Fitting a helical minibinder to a CopG domain-containing protein

A binder that lies along a helical surface must cover its nonpolar side chains while accommodating the polar and charged groups among them. The target here, a ribbon-helix-helix CopG domain-containing protein from Hyphomicrobiales, posed this problem with a stretch of leucine, isoleucine, valine and alanine interspersed with histidine, aspartate and arginine. All structures and changes in binding described here were predicted by computer, and none was measured experimentally.

The target sequence was: MTVDDRLEIRITGEEKAALGQRAKAEGIPVSTLMRRGIRAVLQRPGRLEAQDAGAIVALCRRVNSLAARLDTIGANSDEIRALQRDLAQAHADGRSLLER

The starting binder, a 78-residue protein with two helices, was: MSEEEEEEEEEEEEEEERELRREIEKTLDKSDKYMIEVERNIDTAPPKARKVAKKQLRASRRLLELMKELVRLEIERQ

The binder's first helix ran past target residues Ser77, Gln84, His91 and Leu98, while its second extended from target Ala75, past Leu70 and Val63, to Leu48. Each candidate carried one replacement in the binder, made in the best design so far and compared with it.

The Arg50His replacement, early in the second helix, was predicted to improve binding. Arginine had formed hydrogen bonds to the backbone of target Leu70 and Ile73 and rested against Leu70 and Gly74. Histidine preserved these interactions and also touched target Ile80. Its compact ring may have fitted this corner better while still offering a polar group to the backbone. His50 was carried forward.

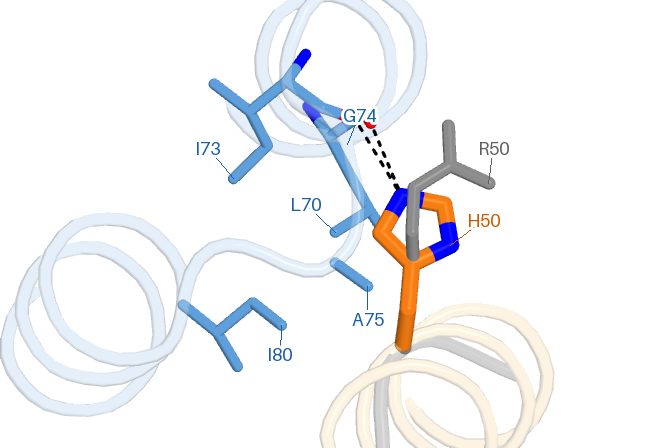
Arg50His is shown with the old side chain in gray, the new one in orange, and target Leu70, Ile73, Gly74, Ala75 and Ile80 in blue. Throughout, dashed lines are the polar contacts of just the one model drawn; a bond that most other predictions lack is treated as absent in the text.

With Ile36Ala, in the first helix, computed binding stayed about the same. Neither isoleucine nor alanine made lasting contact with the target, so the larger side chain apparently contributed little to the interface. The replacement was not kept.

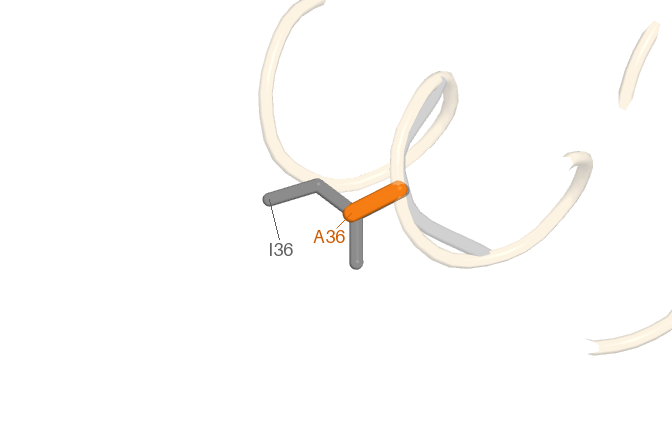
Ile36Ala is shown, with no target residue near enough to be drawn.

Glu11Leu, toward the start of the first helix, left predicted affinity essentially unchanged. Glutamate had touched target Met1 and formed a hydrogen bond to its backbone, whereas leucine found no regular partner. An interaction with a chain end, which is often mobile, may have been worth little. Glu11 stayed.

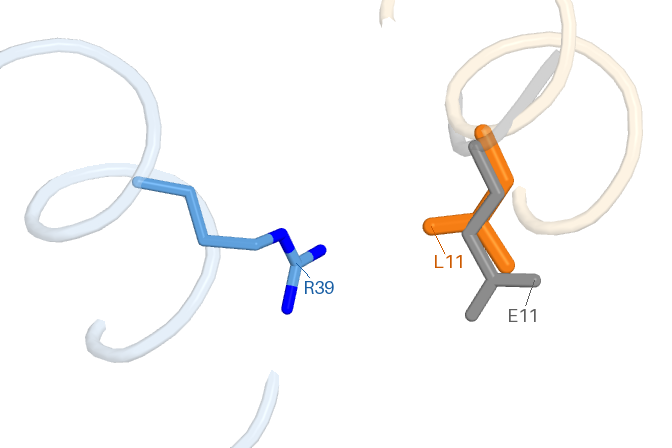
Glu11Leu is shown with target Arg39.

The Gln78Glu candidate also showed no appreciable change in computed binding. It added a negative charge to the binder's C-terminal residue, but neither the amide nor the carboxylate engaged the target consistently. Gln78 was retained.

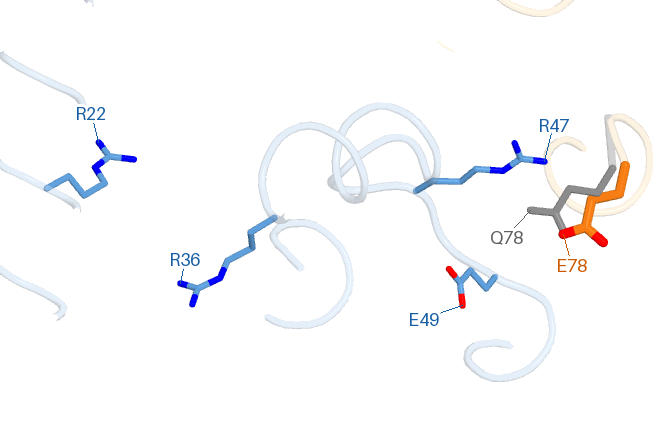
Gln78Glu is shown with target Arg22, Arg36, Arg47 and Glu49.

When Lys54Tyr was introduced in the second helix, predicted affinity fell. Lysine had lain against target Leu70 and formed a salt bridge with Asp71. Tyrosine touched both residues and formed a hydrogen bond to Asp71, but a neutral hydroxyl was probably a poorer partner for the carboxylate than a positive charge. The candidate was set aside.

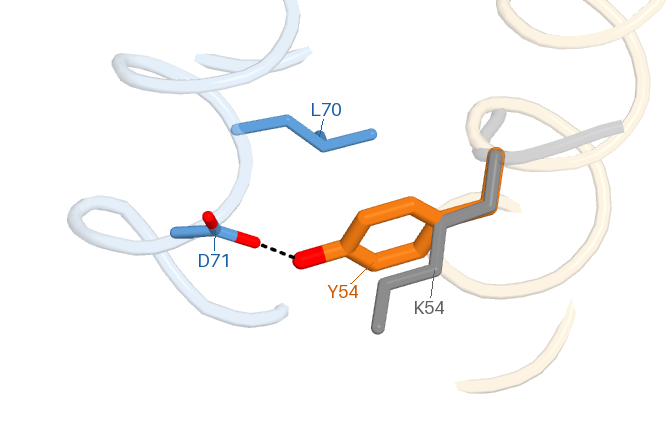
Lys54Tyr is shown beside target Leu70 and Asp71.

Ser60Pro, in the middle of the second helix, was predicted to impair binding severely. Serine had touched target His91 and formed a hydrogen bond with it. Proline lost that bond, although it contacted target Val63, Leu87 and His91. Elsewhere, binder Met35 gained contact with Leu87 and His91, and binder Arg61 lost its hydrogen bond to target Asn64. Proline lacks the backbone amide hydrogen needed within a helix, so strain in the binder probably outweighed the added contacts. It was discarded.

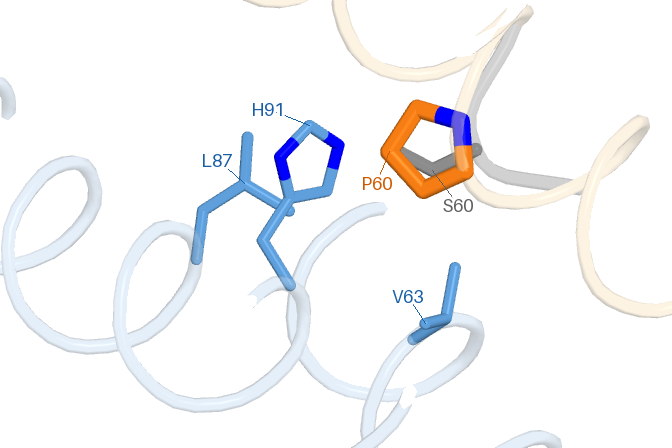
Ser60Pro is shown with target Val63, Leu87 and His91.

With Val71Leu, near the end of the second helix, computed binding went up. Valine had reached only target Leu48, whereas leucine extended to Glu49, Ala53 and Ile56 as well. Binder Met67 gave up its contact with Ile56, and binder Ser60 gained one with target Val63. The longer side chain seemed to cover a surface beyond the reach of valine. This candidate, containing His50 and Leu71, became the best design so far.

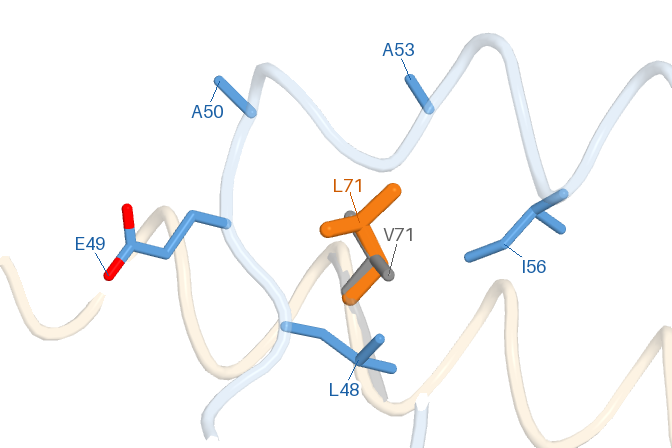
Val71Leu is shown among target Leu48, Glu49, Ala50, Ala53 and Ile56.

His50Leu lowered predicted affinity. In the best design so far, histidine formed hydrogen bonds to the backbone of target Leu70 and Gly74. Leucine lay against target Leu70, Ile73 and Ile80, but its side chain could supply no such bonds. The binder also lost the hydrogen bond from its Ser31 to His91, the contact of its Ala53 with Leu70 and the salt bridge from its Lys54 to Asp71, although its Leu28 gained contact with His91. Nonpolar contact alone appeared insufficient beside this exposed backbone, and His50 remained.

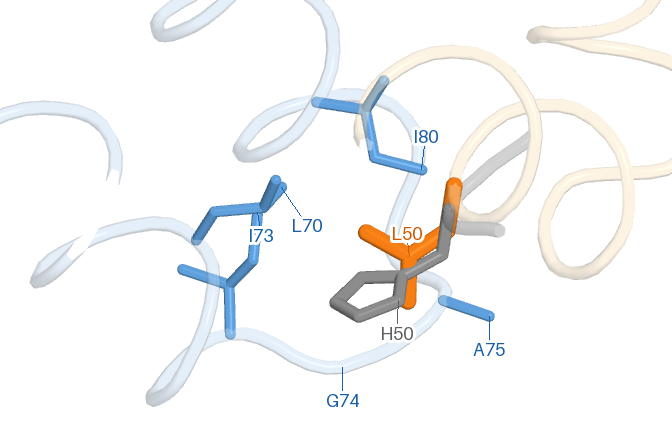
His50Leu is shown with target Leu70, Ile73, Gly74, Ala75 and Ile80.

After Leu71Gln, computed binding held roughly level. Like leucine, glutamine touched target Leu48, Ala53 and Ile56, and it formed a hydrogen bond to the backbone of Glu49. Binder Met67 gained contact with Leu48, while binder Lys68 drew away from target Ile56 and Cys60. Taken with the valine result, this suggested that reach mattered more here than strictly nonpolar character. Leu71 was kept.

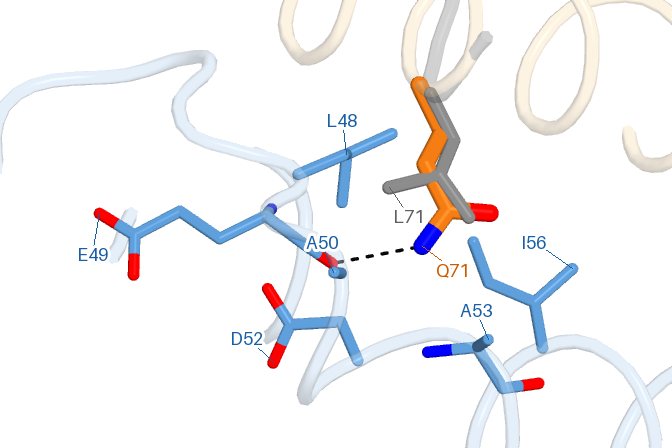
Leu71Gln is shown with target Leu48, Glu49, Ala53 and Ile56.

With Leu57Lys, in the second helix, predicted affinity fell sharply. Leucine had sat among target Leu66, Ala67, Leu70 and Leu87. The lysine candidate could not be placed reliably on the target, so its contacts were unknown. A likely explanation was the cost of taking a charged group out of water and into a nonpolar patch. The replacement was rejected.

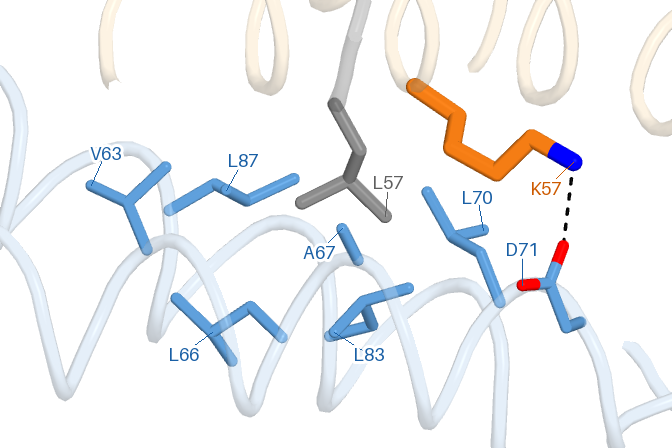
Leu57Lys is shown with target Val63, Leu66, Ala67, Leu70 and Leu87.

For the Ser60Val candidate, predicted affinity rose. Serine had touched target Val63 and His91, with a hydrogen bond to the latter, whereas valine rested against Leu87. His91 instead gained a contact from binder Leu28 and a hydrogen bond from binder Asp32. Binder Leu57 shifted from target Leu70 and Leu87 toward Val63, and binder His50 lost touch with target Ala75. Valine may have supplied nonpolar bulk without the backbone disruption of proline, though the surrounding adjustments could also have contributed. Val60 joined His50 and Leu71 in the best design so far.

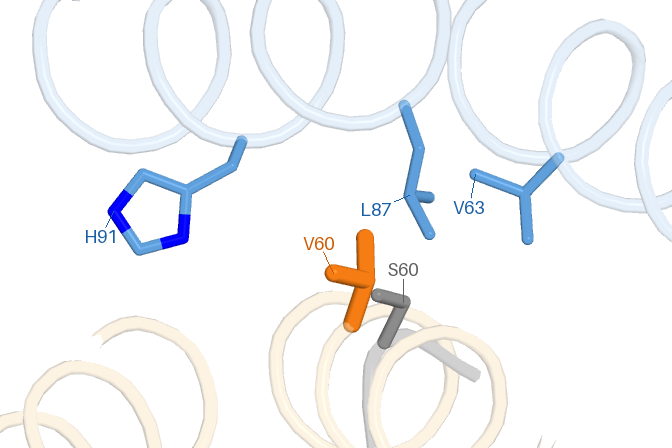
Ser60Val is shown beside target Val63, Leu87 and His91.

Lys33Glu, a charge reversal in the first helix, made little difference to computed binding. Neither side chain had a persistent partner on the target, which probably explained why the sign of the charge hardly mattered. Lys33 stayed.

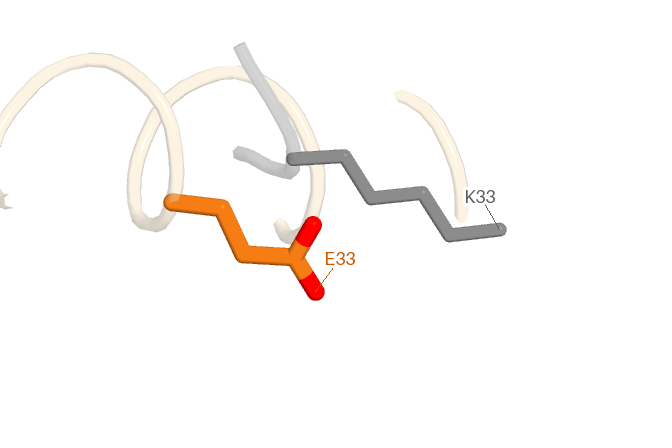
Lys33Glu is shown, with no target residue within drawing distance.

The Ile42Val replacement, at the end of the first helix, was predicted to be roughly neutral for binding. Valine preserved the backbone hydrogen bond to target Ser77 and the contacts with Ser77 and Ile80, but no longer touched Arg81. The extra carbon of isoleucine therefore seemed dispensable. With no gain, the replacement was not adopted.

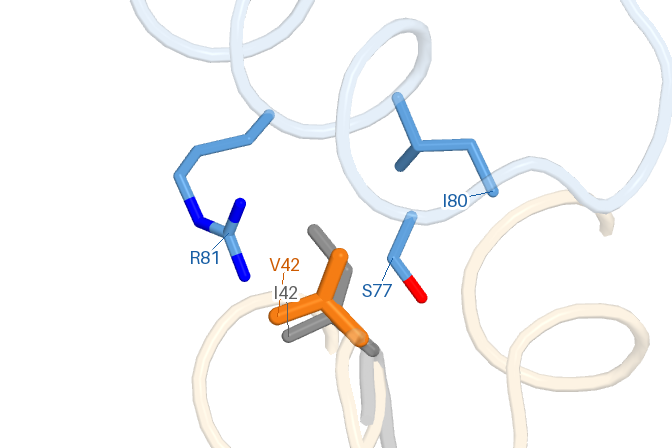
Ile42Val is shown with target Ser77, Ile80 and Arg81.

With Leu63Phe, in the second helix, predicted affinity scarcely moved. Leucine had only grazed target Leu98, while phenylalanine lay against Gly94. Binder Leu71 gained contact with target Ile56, but binder Arg77 came near the similarly charged target Arg47. The binder also lost the contacts of its Ile24 with Leu98 and its Met35 with Ala88, and the hydrogen bond from its Asp32 to His91. Gains and losses may have cancelled, and Leu63 was retained.

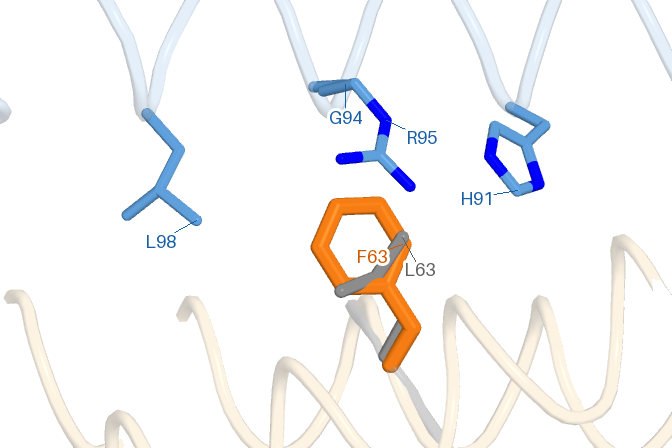
Leu63Phe is shown with target His91, Gly94, Arg95 and Leu98.

Met35Ile, in the first helix, sent computed binding down steeply. Methionine had touched target Ala88, whereas isoleucine touched His91, and binder Glu74 gained contact with target Leu48. A flexible, unbranched chain may have fitted where one branched near the backbone could not, but these modest contact changes did not account for so large a loss. Met35 remained.

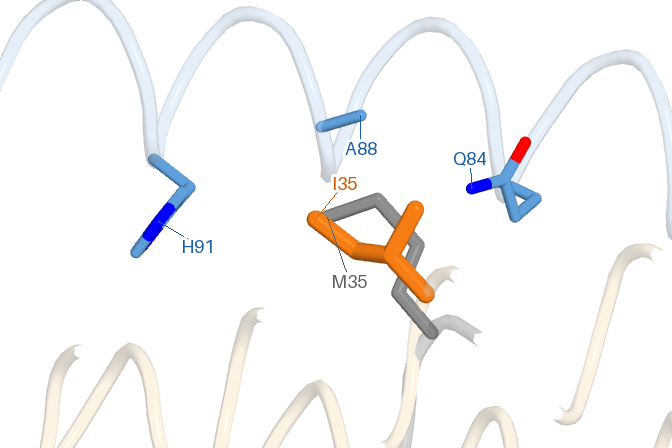
Met35Ile is shown with target Gln84, Ala88 and His91.

The Leu57Ile candidate was predicted to bind about as well as the best design so far. Leucine had contacted target Val63, Leu66 and Ala67. Isoleucine contacted Ala67, Leu70 and Leu87, and binder Val60 took up the contact with Val63. In contrast to lysine, either hydrocarbon side chain appeared able to cover this patch. Leu57 was kept.

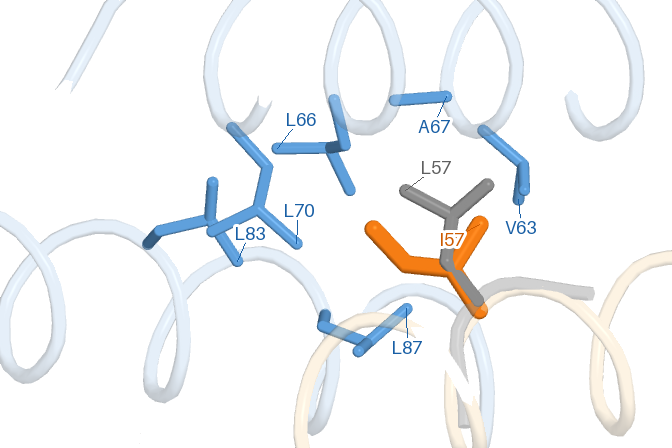
Leu57Ile is shown among target Val63, Leu66, Ala67, Leu70 and Leu87.

Lys54Arg left computed binding much as it was. Arginine reproduced both the contact with target Leu70 and the salt bridge with Asp71, although binder Ala53 lost touch with Leu70. Together with the tyrosine result, this pointed to positive charge as the useful feature. Lys54 stayed.

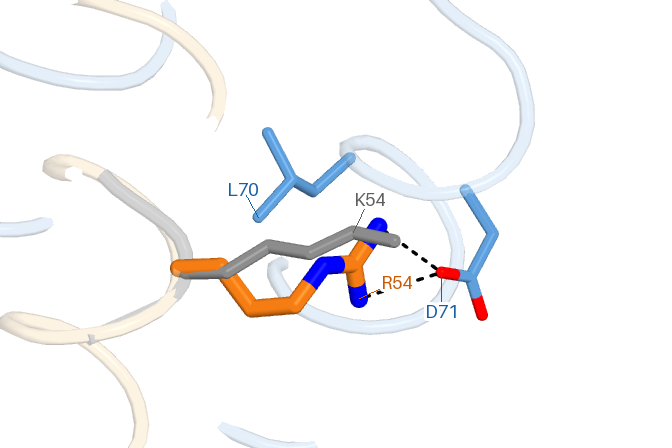
Lys54Arg is shown beside target Leu70 and Asp71.

With Asp32Glu, in the first helix, predicted affinity was nearly unaltered. Aspartate had formed a hydrogen bond to target His91 and a salt bridge with Arg95, while the longer glutamate merely brushed both. Binder Met35 gained contact with His91. Either that contact compensated or the polar interactions had contributed little. The replacement was not carried forward.

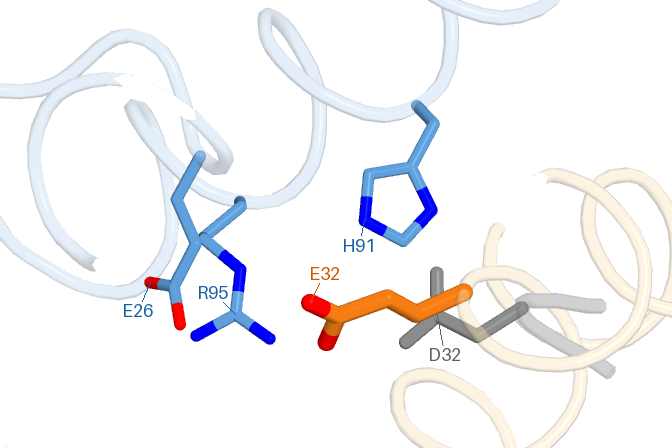
Asp32Glu is shown with target Glu26, His91 and Arg95.

The best design overall combined Arg50His, Ser60Val and Val71Leu. Its predicted binding was far better than that of the starting binder, and its interface was modelled with confidence.

Its sequence was: MSEEEEEEEEEEEEEEERELRREIEKTLDKSDKYMIEVERNIDTAPPKAHKVAKKQLRAVRRLLELMKELLRLEIERQ

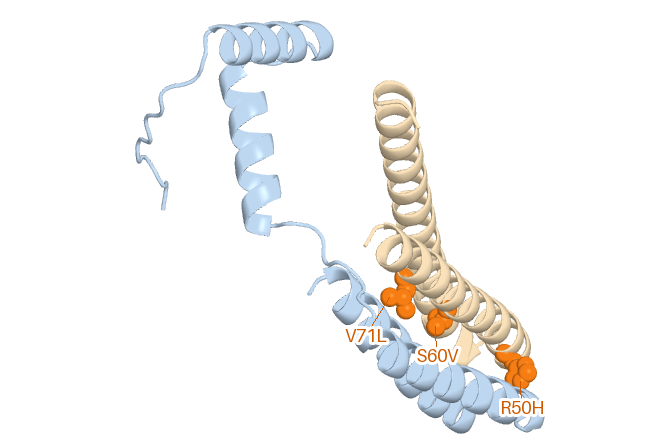
The whole final complex is shown with the target in pale blue, the binder in pale orange, and the side chains introduced by Arg50His, Ser60Val and Val71Leu as orange spheres.

For this target, the predictions favored a nonpolar face along the binder's second helix. Leucine or isoleucine suited position 57, over the patch around target Ala67, and valine suited position 60, beside target Leu87. Binder Leu64 and Met67 continued this face toward target Leu59 and Leu97, although neither was varied. Position 71 favored a side chain long enough to reach past target Leu48 to Ala53, with leucine and glutamine serving about equally. On the first helix, methionine was strongly preferred to isoleucine at position 35, opposite target Ala88.

Beside this face, the predictions favored histidine at binder position 50, where it combined hydrogen bonds to the target backbone with contact to Ile80, and lysine or arginine at position 54, opposite target Asp71. Single replacements at binder positions 11, 32, 33, 36, 42, 63 and 78 made little difference. The choices to avoid, according to the predictions, were a charged lysine at 57, a helix-breaking proline at 60 and isoleucine at 35, followed by a purely nonpolar side chain at 50 and loss of the positive charge at 54.